Interviewer: A phenylalanine at the very end of the chain marks this site on the toxin CcdB from Acidobacteriota.

The target sequence is: MAQFSVHANPNARSKGEVPYLLDVQSDLMSLLATRVVVPLYRPEGARSQALTRLTPEVRFQGMPLIAMVPEMAGIRGRDLGAAVGELASARKEILQAIDLLLTGF

The starting minibinder, 82 residues long, is: MSLEEKIEELKEAYKLFMRLLFLIYLHFKESVKEFKDALENGGEEKIAEEREEFTRDMIILGKMLIIVTKEFIKKVKEILSN

Structure prediction before any mutation:
């Protein structure tokens, strides 16, 4: 079962606005060295696009964050920062946002 | 299985298929970015190294695309035959 692990953002230039990356890798792709991540923005750093179903709010260790699903991207596993927690509780909302982005429903 | 149940299962299969294709695309895009960076900023040794990695990535992604497509077709056939 895929775990929605949360990782520290390794990019020092964006870490202030995007403290974490959420690993949304499918279990079917577990053999790839690459992971797919969704950036988790601080609310004050998120660019305003009124696409709320595509940018769900999540709460990680008491911190409100914005999952910027439209900025979903690949990253090499070796470049991904340390795992600092998980967001399995947000799995349904994140997958629904991804499916909406890709299929329109 | 009712028609409504078949349609719902087809939608779920389609969502999974699209999600897996998009993962393949994002991996492809990352591999292209790494090779492009080497071409723009690297020396001959770095370019040769990144070319080899790119080639291997394309082979792996090609195999994954075939698997994902075959699994989708199989699932669609199963749903329509139920």
């Amino acid at each position: 079962m895929a775990q929605f692990s949360v990782h520290a953002n390794p990019n020092a230039r964006s870490k202030g606005e995007v403290p974490y990356l959420l690993d949304v890798q499918s279990d079917l792709m577990s053999l790839l060295a690459t992971r797919v991540v969704v950036p988790l923005y601080r609310p004050e750093g998120a660019r305003s696009q009124a696409l709320t179903r595509l940018t769900p709010e999540v709460r990680f260790q008491g911190m409100p964050l914005i999952a910027m699903v439209p900025e979903m991207a690949g990253i090499r596993g070796r470049d991904l920062g340390a795992a600092v927690g998980e967001l399995a509780s947000a799995r349904k909302e994140i997958l629904q946002a991804i499916d909406l982005l890709l299929t329109g429903f | 299985m009712s028609l409504e149940e078949k349609i719902e299962e087809l939608k779920e299969a389609y969502k999974l298929f699209m999600r897996l294709l998009f993962l393949i695309y994002l991996h492809f895009k990352e591999s292209v970015k790494e090779f492009k960076d080497a071409l723009e900023n690297g020396g001959e040794e770095k370019i040769a190294e990144e070319r080899e990695e790119f080639t291997r990535d394309m082979i792996i992604l090609g195999k994954m695309l075939i698997i994902v497509t075959k699994e989708f077709i199989k699932k669609v056939k199963e749903i329509l035959s139920n």

How do they meet?

Designer: The binder's first helix runs from that phenylalanine, the target's F105, past its M29 and V36 to its R76. The second helix reaches target L32 and R76. Nothing here is measured in a lab: the structures are computed, and each effect is judged from the predicted interface.

Interviewer: Take K to Y at position 15, L to Q at 23 and H to N at 27 in the first helix, with M to L at 64 in the second. What happens?

Designer: The modelled interaction gets stronger. Binder L23 only rests against target M29 and V36, whereas Q23 keeps V36 and hydrogen-bonds to the backbone of V24 and S26. Position 27 moves its hydrogen bond from target T34 to Q25, and L64 settles against target L28, M29 and L32, where methionine makes little contact. Y15 gives up the lysine's hold on target F105. No substitution can be credited alone, and all four pass into the incumbent, the best design so far.

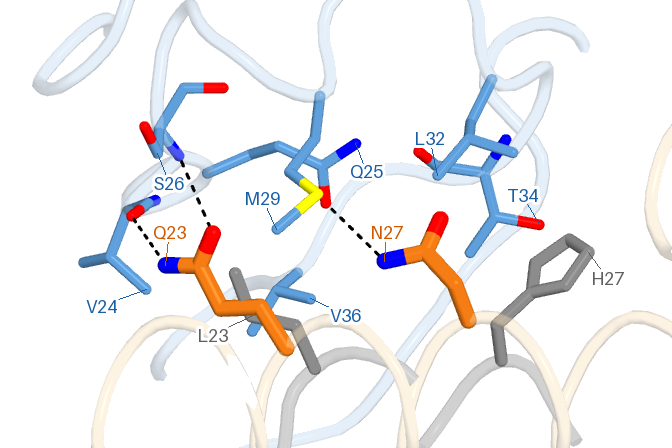
H to N at position 27 and L to Q at 23, old side chains gray and new ones orange, with target V24, Q25, S26 and T34 in blue. The close-ups each come from a single predicted structure, whose polar contacts are dashed; a bond that most other predictions lack is treated as absent in the text.

Interviewer: What about M to W at position 18, R to T at 19, I to E at 24 and S to D at 31, all in the first helix?

Designer: It gets much weaker in the model, with no reliable placement of the binder. Threonine cannot reproduce R19's salt bridge to target D99, and glutamate puts a charge where I24 meets target M29. Either could contribute.

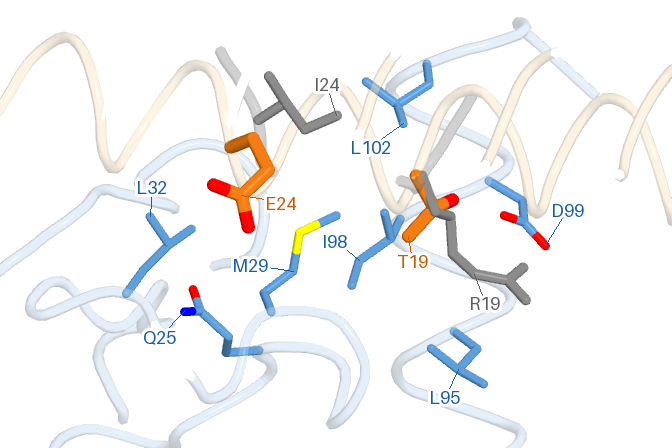
R to T at position 19 and I to E at 24, laid onto the incumbent's pose near target M29 and D99.

Interviewer: And L to A at position 20, with D to E at 57 in the second helix?

Designer: A far weaker modelled interaction, and no dependable pose. Alanine probably falls short of target M29, which L20 touches, while the longer glutamate may misalign D57's salt bridge to target R76.

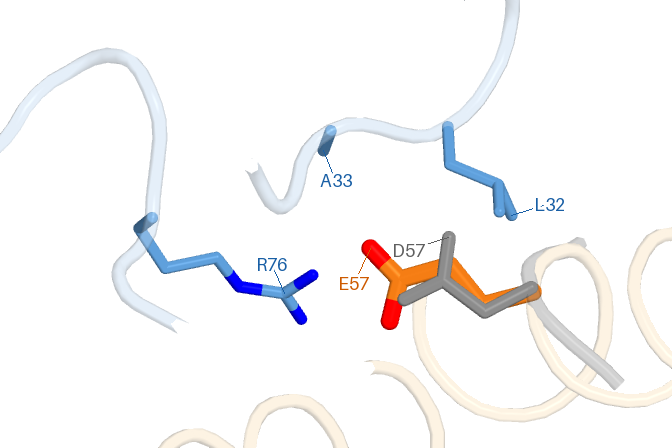
D to E at position 57, overlaid on the incumbent's pose beside target L32, A33 and R76.

Interviewer: Suppose the second helix takes R to F at position 56 and D to S at 57.

Designer: The predicted interaction weakens sharply, leaving the arrangement uncertain. Binder R56 has no stable target contact here, so removing the charge that pairs with target R76 is the more visible suspect.

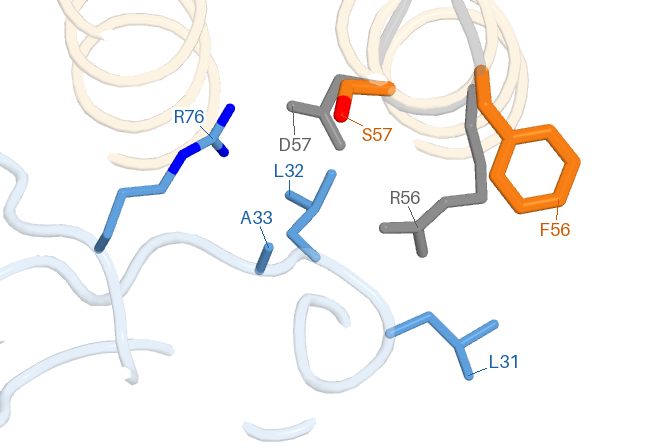
D to S at position 57 and R to F at 56, placed on the incumbent's pose near target L31 and R76.

Interviewer: How does L to Q at position 20 do alone?

Designer: That is enough to make the modelled interaction much weaker, with no trustworthy pose. Glutamine is close to leucine in size but polar, which suggests that target M29 needs a greasy neighbour here.

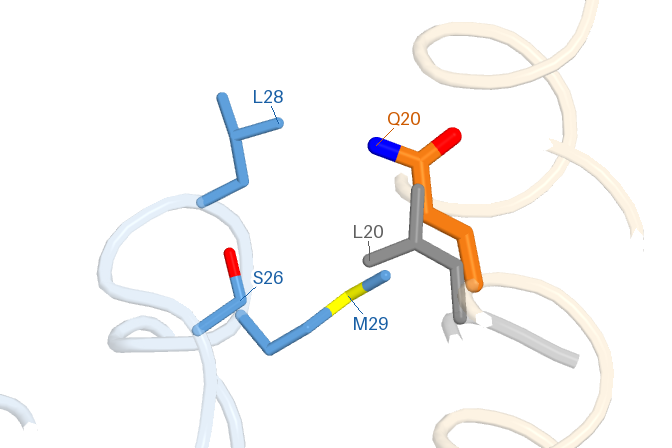
L to Q at position 20, with target S26, L28 and M29.

Interviewer: What of N to S at position 27 and E to I at 34, along the first helix?

Designer: This mutant's modelled interaction is stronger, and it becomes the incumbent. S27 hydrogen-bonds to target T34 instead of Q25. I34 still lies against target R76, giving up the glutamate's salt bridge to R78 but also its likely repulsion from D79. Binder D57 loses its bridge to R76, so that pairing appears dispensable. Either substitution could be behind the gain.

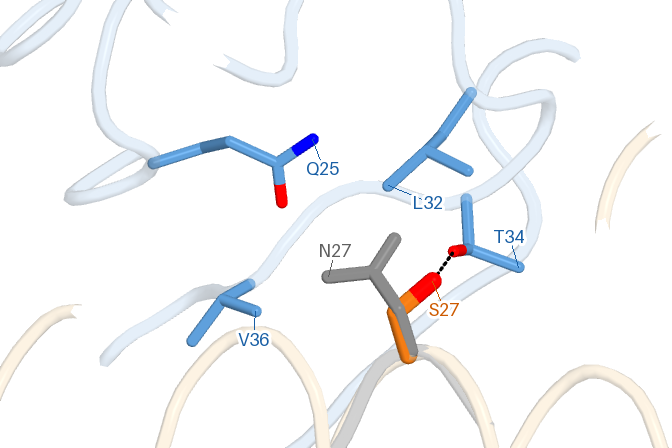
N to S at position 27, with target Q25, L32 and T34.

Interviewer: Then S to L at position 27, plus E to M at 53 in the second helix?

Designer: Much weaker, by prediction, and the binder finds no clear seat. Leucine cannot offer serine's hydrogen bond to target T34, nor can methionine replace E53's salt bridges to target R76 and R78.

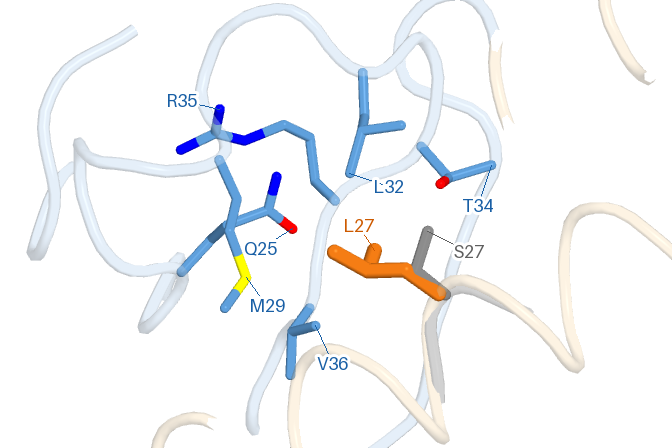
S to L at position 27, among target Q25, L32, T34 and V36.

Interviewer: What does F to W at position 22, in the first helix, do?

Designer: It weakens the modelled interaction. Both rings touch target M72 and L102, but elsewhere binder Q23, E53 and D57 lose their packing against target M29, A33 and L32, respectively. The larger ring may nudge the binder out of position.

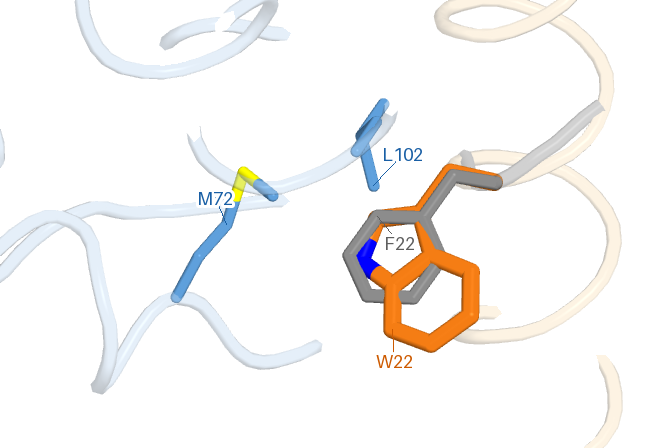
F to W at position 22, beside target M72 and L102.

Interviewer: And Y to K at position 15?

Designer: With the starting lysine back, the modelled interaction gets stronger. Tyrosine lies against target D99 and T103, while lysine keeps D99, touches F105 and hydrogen-bonds to its backbone. Binder K11 and Y14 also gain contact with F105. A positive side chain plausibly suits the nearby aspartate and the negatively charged chain end. This is the new incumbent.

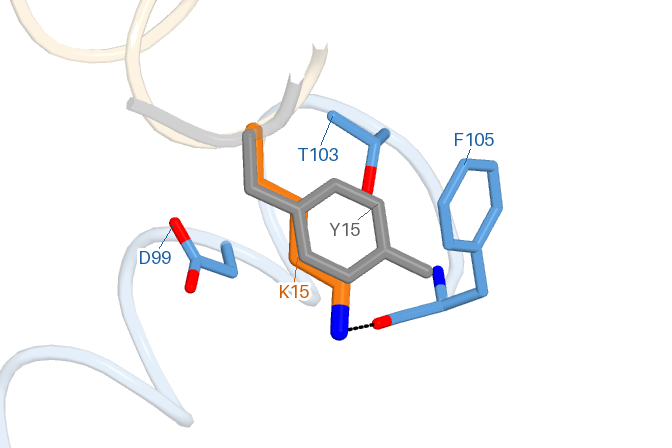
Y to K at position 15, with target D99, T103 and F105.

Interviewer: Consider K to A at position 11, K to Q at 15, R to M at 19 and, in the second helix, L to Y at 61.

Designer: The modelled interaction becomes far weaker, with no convincing pose. The mutant strips positive charges from the stretch facing target D99 and F105, a likely cost, though tyrosine might also crowd target L32, which L61 touches.

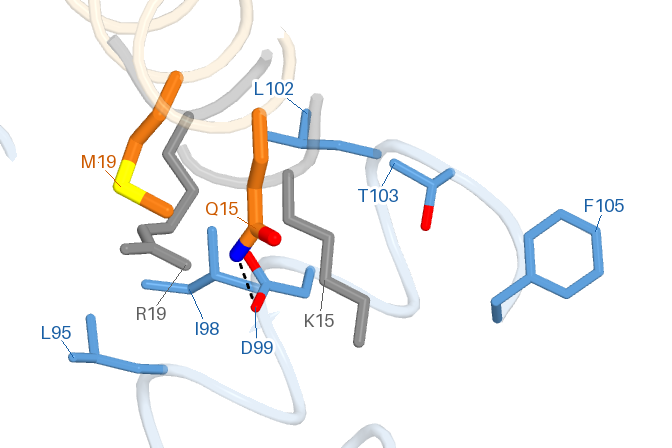
R to M at position 19 and K to Q at 15, near target L95, D99 and F105.

Interviewer: How about Y to I at position 14, L to W at 26, S to Q at 27 and D to L at 57?

Designer: The prediction is a much weaker interaction. I14 loses target T103, W26 trades target M72 for G74, and L57 gives up the aspartate's contact with target L32 and its hydrogen bond to the A33 backbone. Q27 actually adds hydrogen bonds to the target's backbone, so extra bonds in one spot don't guarantee a better interface.

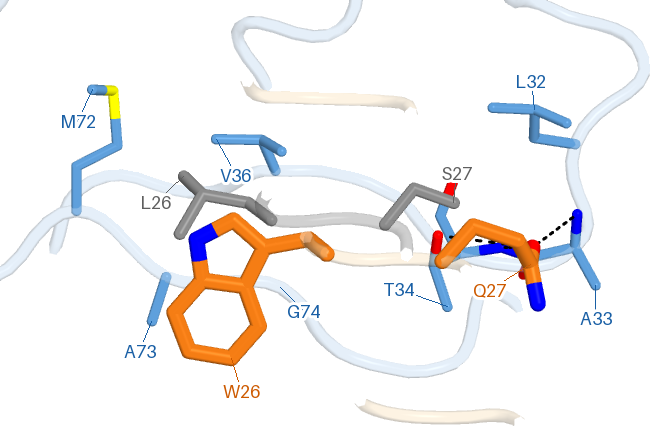
L to W at position 26 and S to Q at 27, with target A33, T34, M72 and G74.

Interviewer: What follows from R to M at position 19, L to I at 20, S to N at 31 and D to L at 57?

Designer: A large weakening of the modelled interaction. M19 still reaches target L95 and I98 but has no bridge to D99. I20 only grazes target M29, hinting that shape matters as well as greasiness. N31, like serine, hardly meets the target. L57 loses the bond to target A33, and binder E53's salt bridges disappear too.

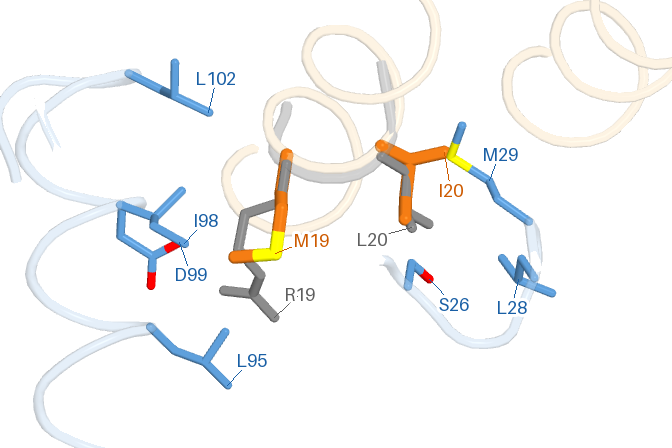
R to M at position 19 and L to I at 20, with target M29, L95, I98 and D99.

Interviewer: Now K to I at position 11, Q to D at 23, L to S at 26 and E to M at 53?

Designer: Here the predicted interaction is far weaker. I11 keeps target F105, but D23 loses the bond to target V24's backbone, perhaps because aspartate lacks glutamine's hydrogen-bond donor. Serine largely vacates leucine's place against target V36, M72 and A73, and M53 lets go of target R76 and R78.

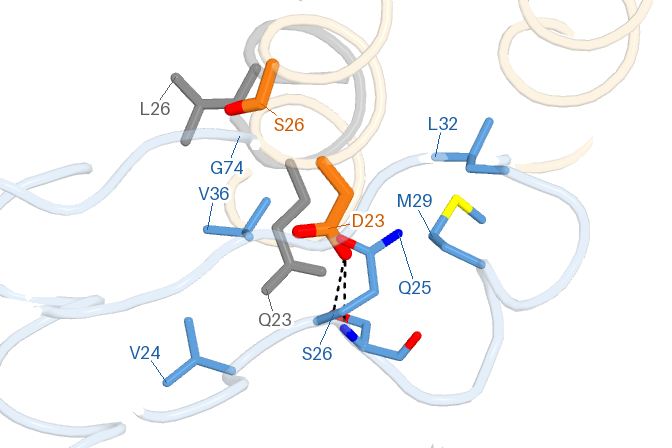
Q to D at position 23 and L to S at 26, near target V24, S26 and V36.

Interviewer: And M to F at position 18, F to G at 22, L to K at 26 and E to A at 50?

Designer: The modelled interaction weakens greatly, and no pose is credible. Glycine removes the ring covering target M72 and L102 and may loosen the helix. Lysine brings charge to the nonpolar patch around target V36, and alanine cannot keep E50's bridge to target R76.

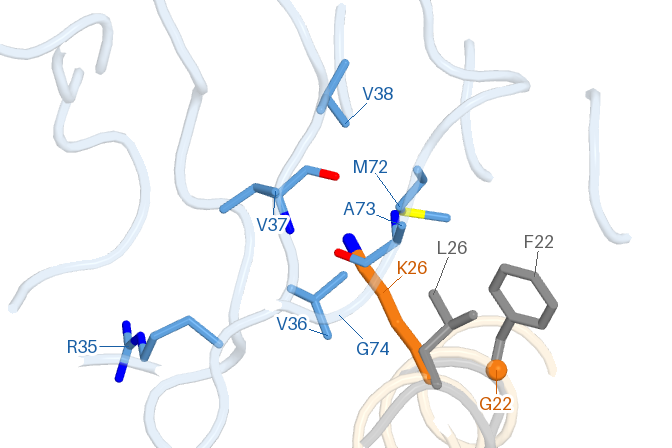
L to K at position 26 and F to G at 22, laid onto the incumbent's pose by target V36, M72 and A73.

Interviewer: What about K to F at position 11, S to K at 27, R to M at 56 and L to D at 64?

Designer: Far weaker in the model, with the placement unresolved. Lysine may be too long for serine's spot by target T34. Methionine cannot make R56's hydrogen bond to the backbone of target L31, and aspartate is a poor chemical match for target L28 and M29.

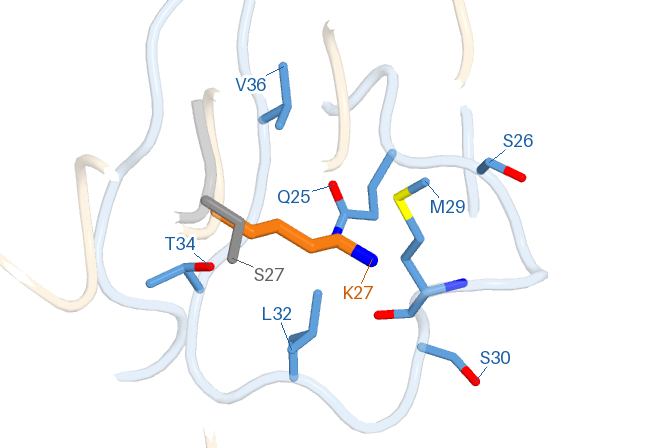
S to K at position 27, superimposed on the incumbent's pose near target Q25, L32 and T34.

Interviewer: Take K to R at position 15, E to P at 30, I to M at 34 and D to A at 57.

Designer: The modelled interaction gets weaker. R15, P30 and M34 keep their predecessors' partners, so the contacts explain little there, although proline can strain a helix. The visible loss is at A57, which drops the bond to target A33 and only brushes L32.

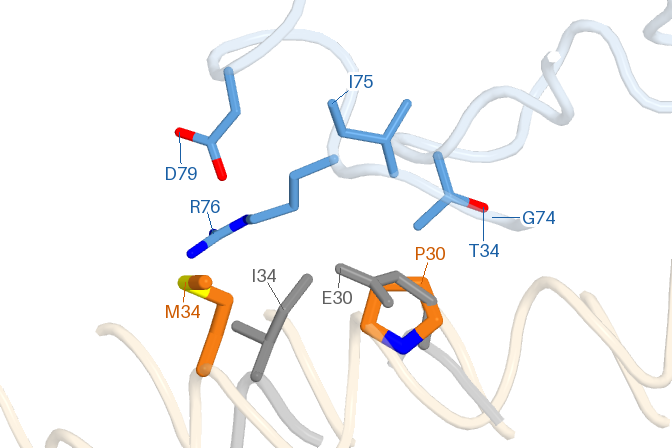
E to P at position 30 and I to M at 34, with target T34, G74, I75 and R76.

Interviewer: How do L to R at position 20 and L to F at 61 fare?

Designer: Together they weaken the predicted interaction, and the contacts don't show why. R20 keeps target M29 and adds L28, while F61 stays on target L32. Arginine's long carbon stem may partly stand in for leucine.

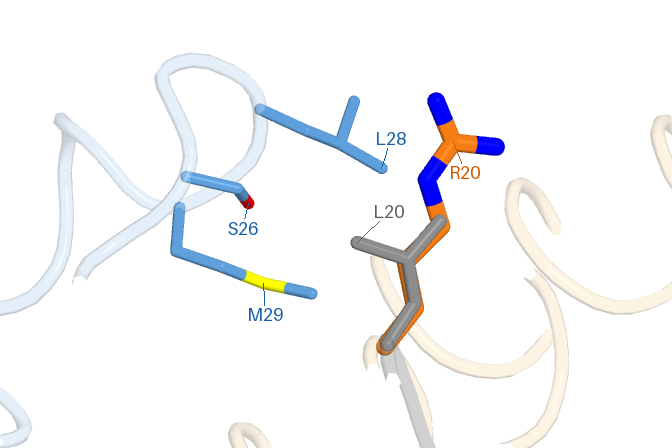
L to R at position 20, beside target S26, L28 and M29.

Interviewer: And E to W at position 53 with R to E at 56?

Designer: That mutant's modelled interaction is weaker. Neither new side chain holds on to the target, so position 53's bridges to target R76 and R78 go, along with position 56's bond to target L31.

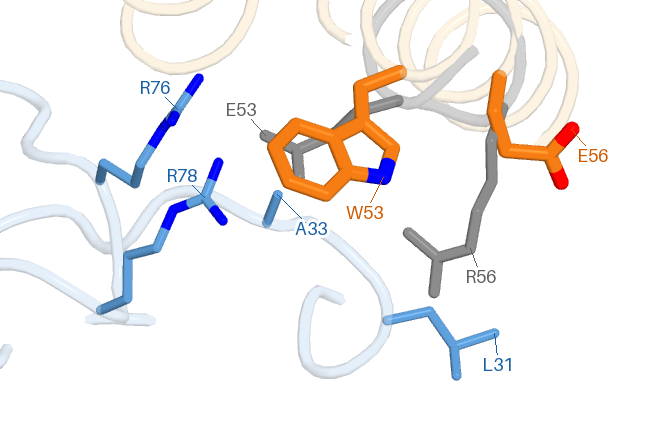
E to W at position 53 and R to E at 56, with target L31, R76 and R78.

Interviewer: What happens with K to R at position 15, Q to Y at 23, L to W at 26 and S to W at 27?

Designer: The modelled interaction gets much weaker, without a settled pose. Three bulky rings probably overfill the area around target V36 and T34, displacing the hydrogen bonds of binder Q23 and S27.

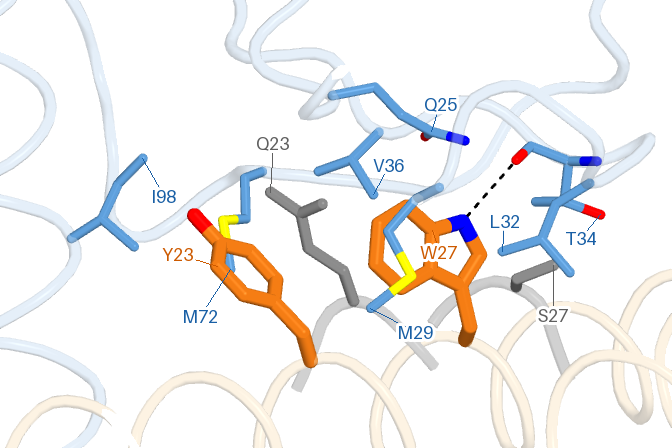
S to W at position 27 and Q to Y at 23, among target Q25, M29, T34 and V36.

Interviewer: Which design comes out on top?

Designer: The incumbent with lysine restored at position 15, whose modelled interaction is far stronger than the starting design's. It differs by L to Q at position 23, H to S at 27, E to I at 34 and M to L at 64.

Its sequence is: MSLEEKIEELKEAYKLFMRLLFQIYLSFKESVKIFKDALENGGEEKIAEEREEFTRDMIILGKLLIIVTKEFIKKVKEILSN

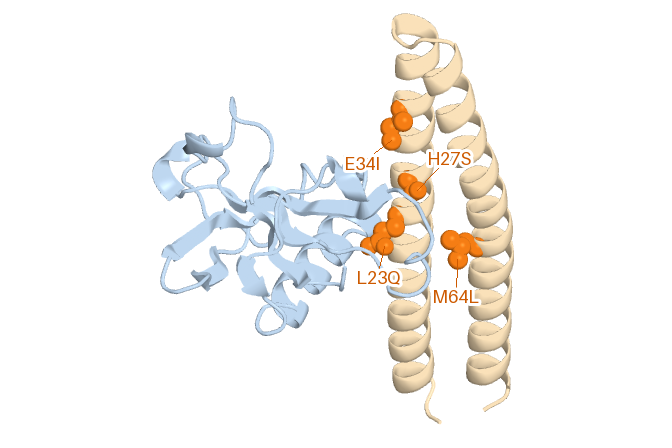
The whole final complex, target pale blue and binder pale orange, with side chains that differ from the start as orange spheres.

Interviewer: So what does this target want from a binder?

Designer: The predictions favor lysine at binder position 15 for target D99 and F105, leucine at 20 for M29, and phenylalanine at 22 for M72 and L102. Single substitutions support those choices, while the rest is inferred from combined ones.

On the first helix, the favored pattern has arginine at 19 pairing with target D99, glutamine at 23 bonding to the target's backbone, leucine at 26 covering its V36, a small polar serine at 27 for its T34, and isoleucine at 34 against its R76. On the second, glutamates at 50 and 53 meet the target's arginines, R56 and D57 bond to its backbone, and nonpolar residues at 60, 61 and 64 cover its loop from L28 to L32.

The predictions argue against stripping the complementary charges, shrinking the nonpolar side chains or making them polar, putting proline or glycine in the first helix, and crowding positions 22 to 27 with larger rings.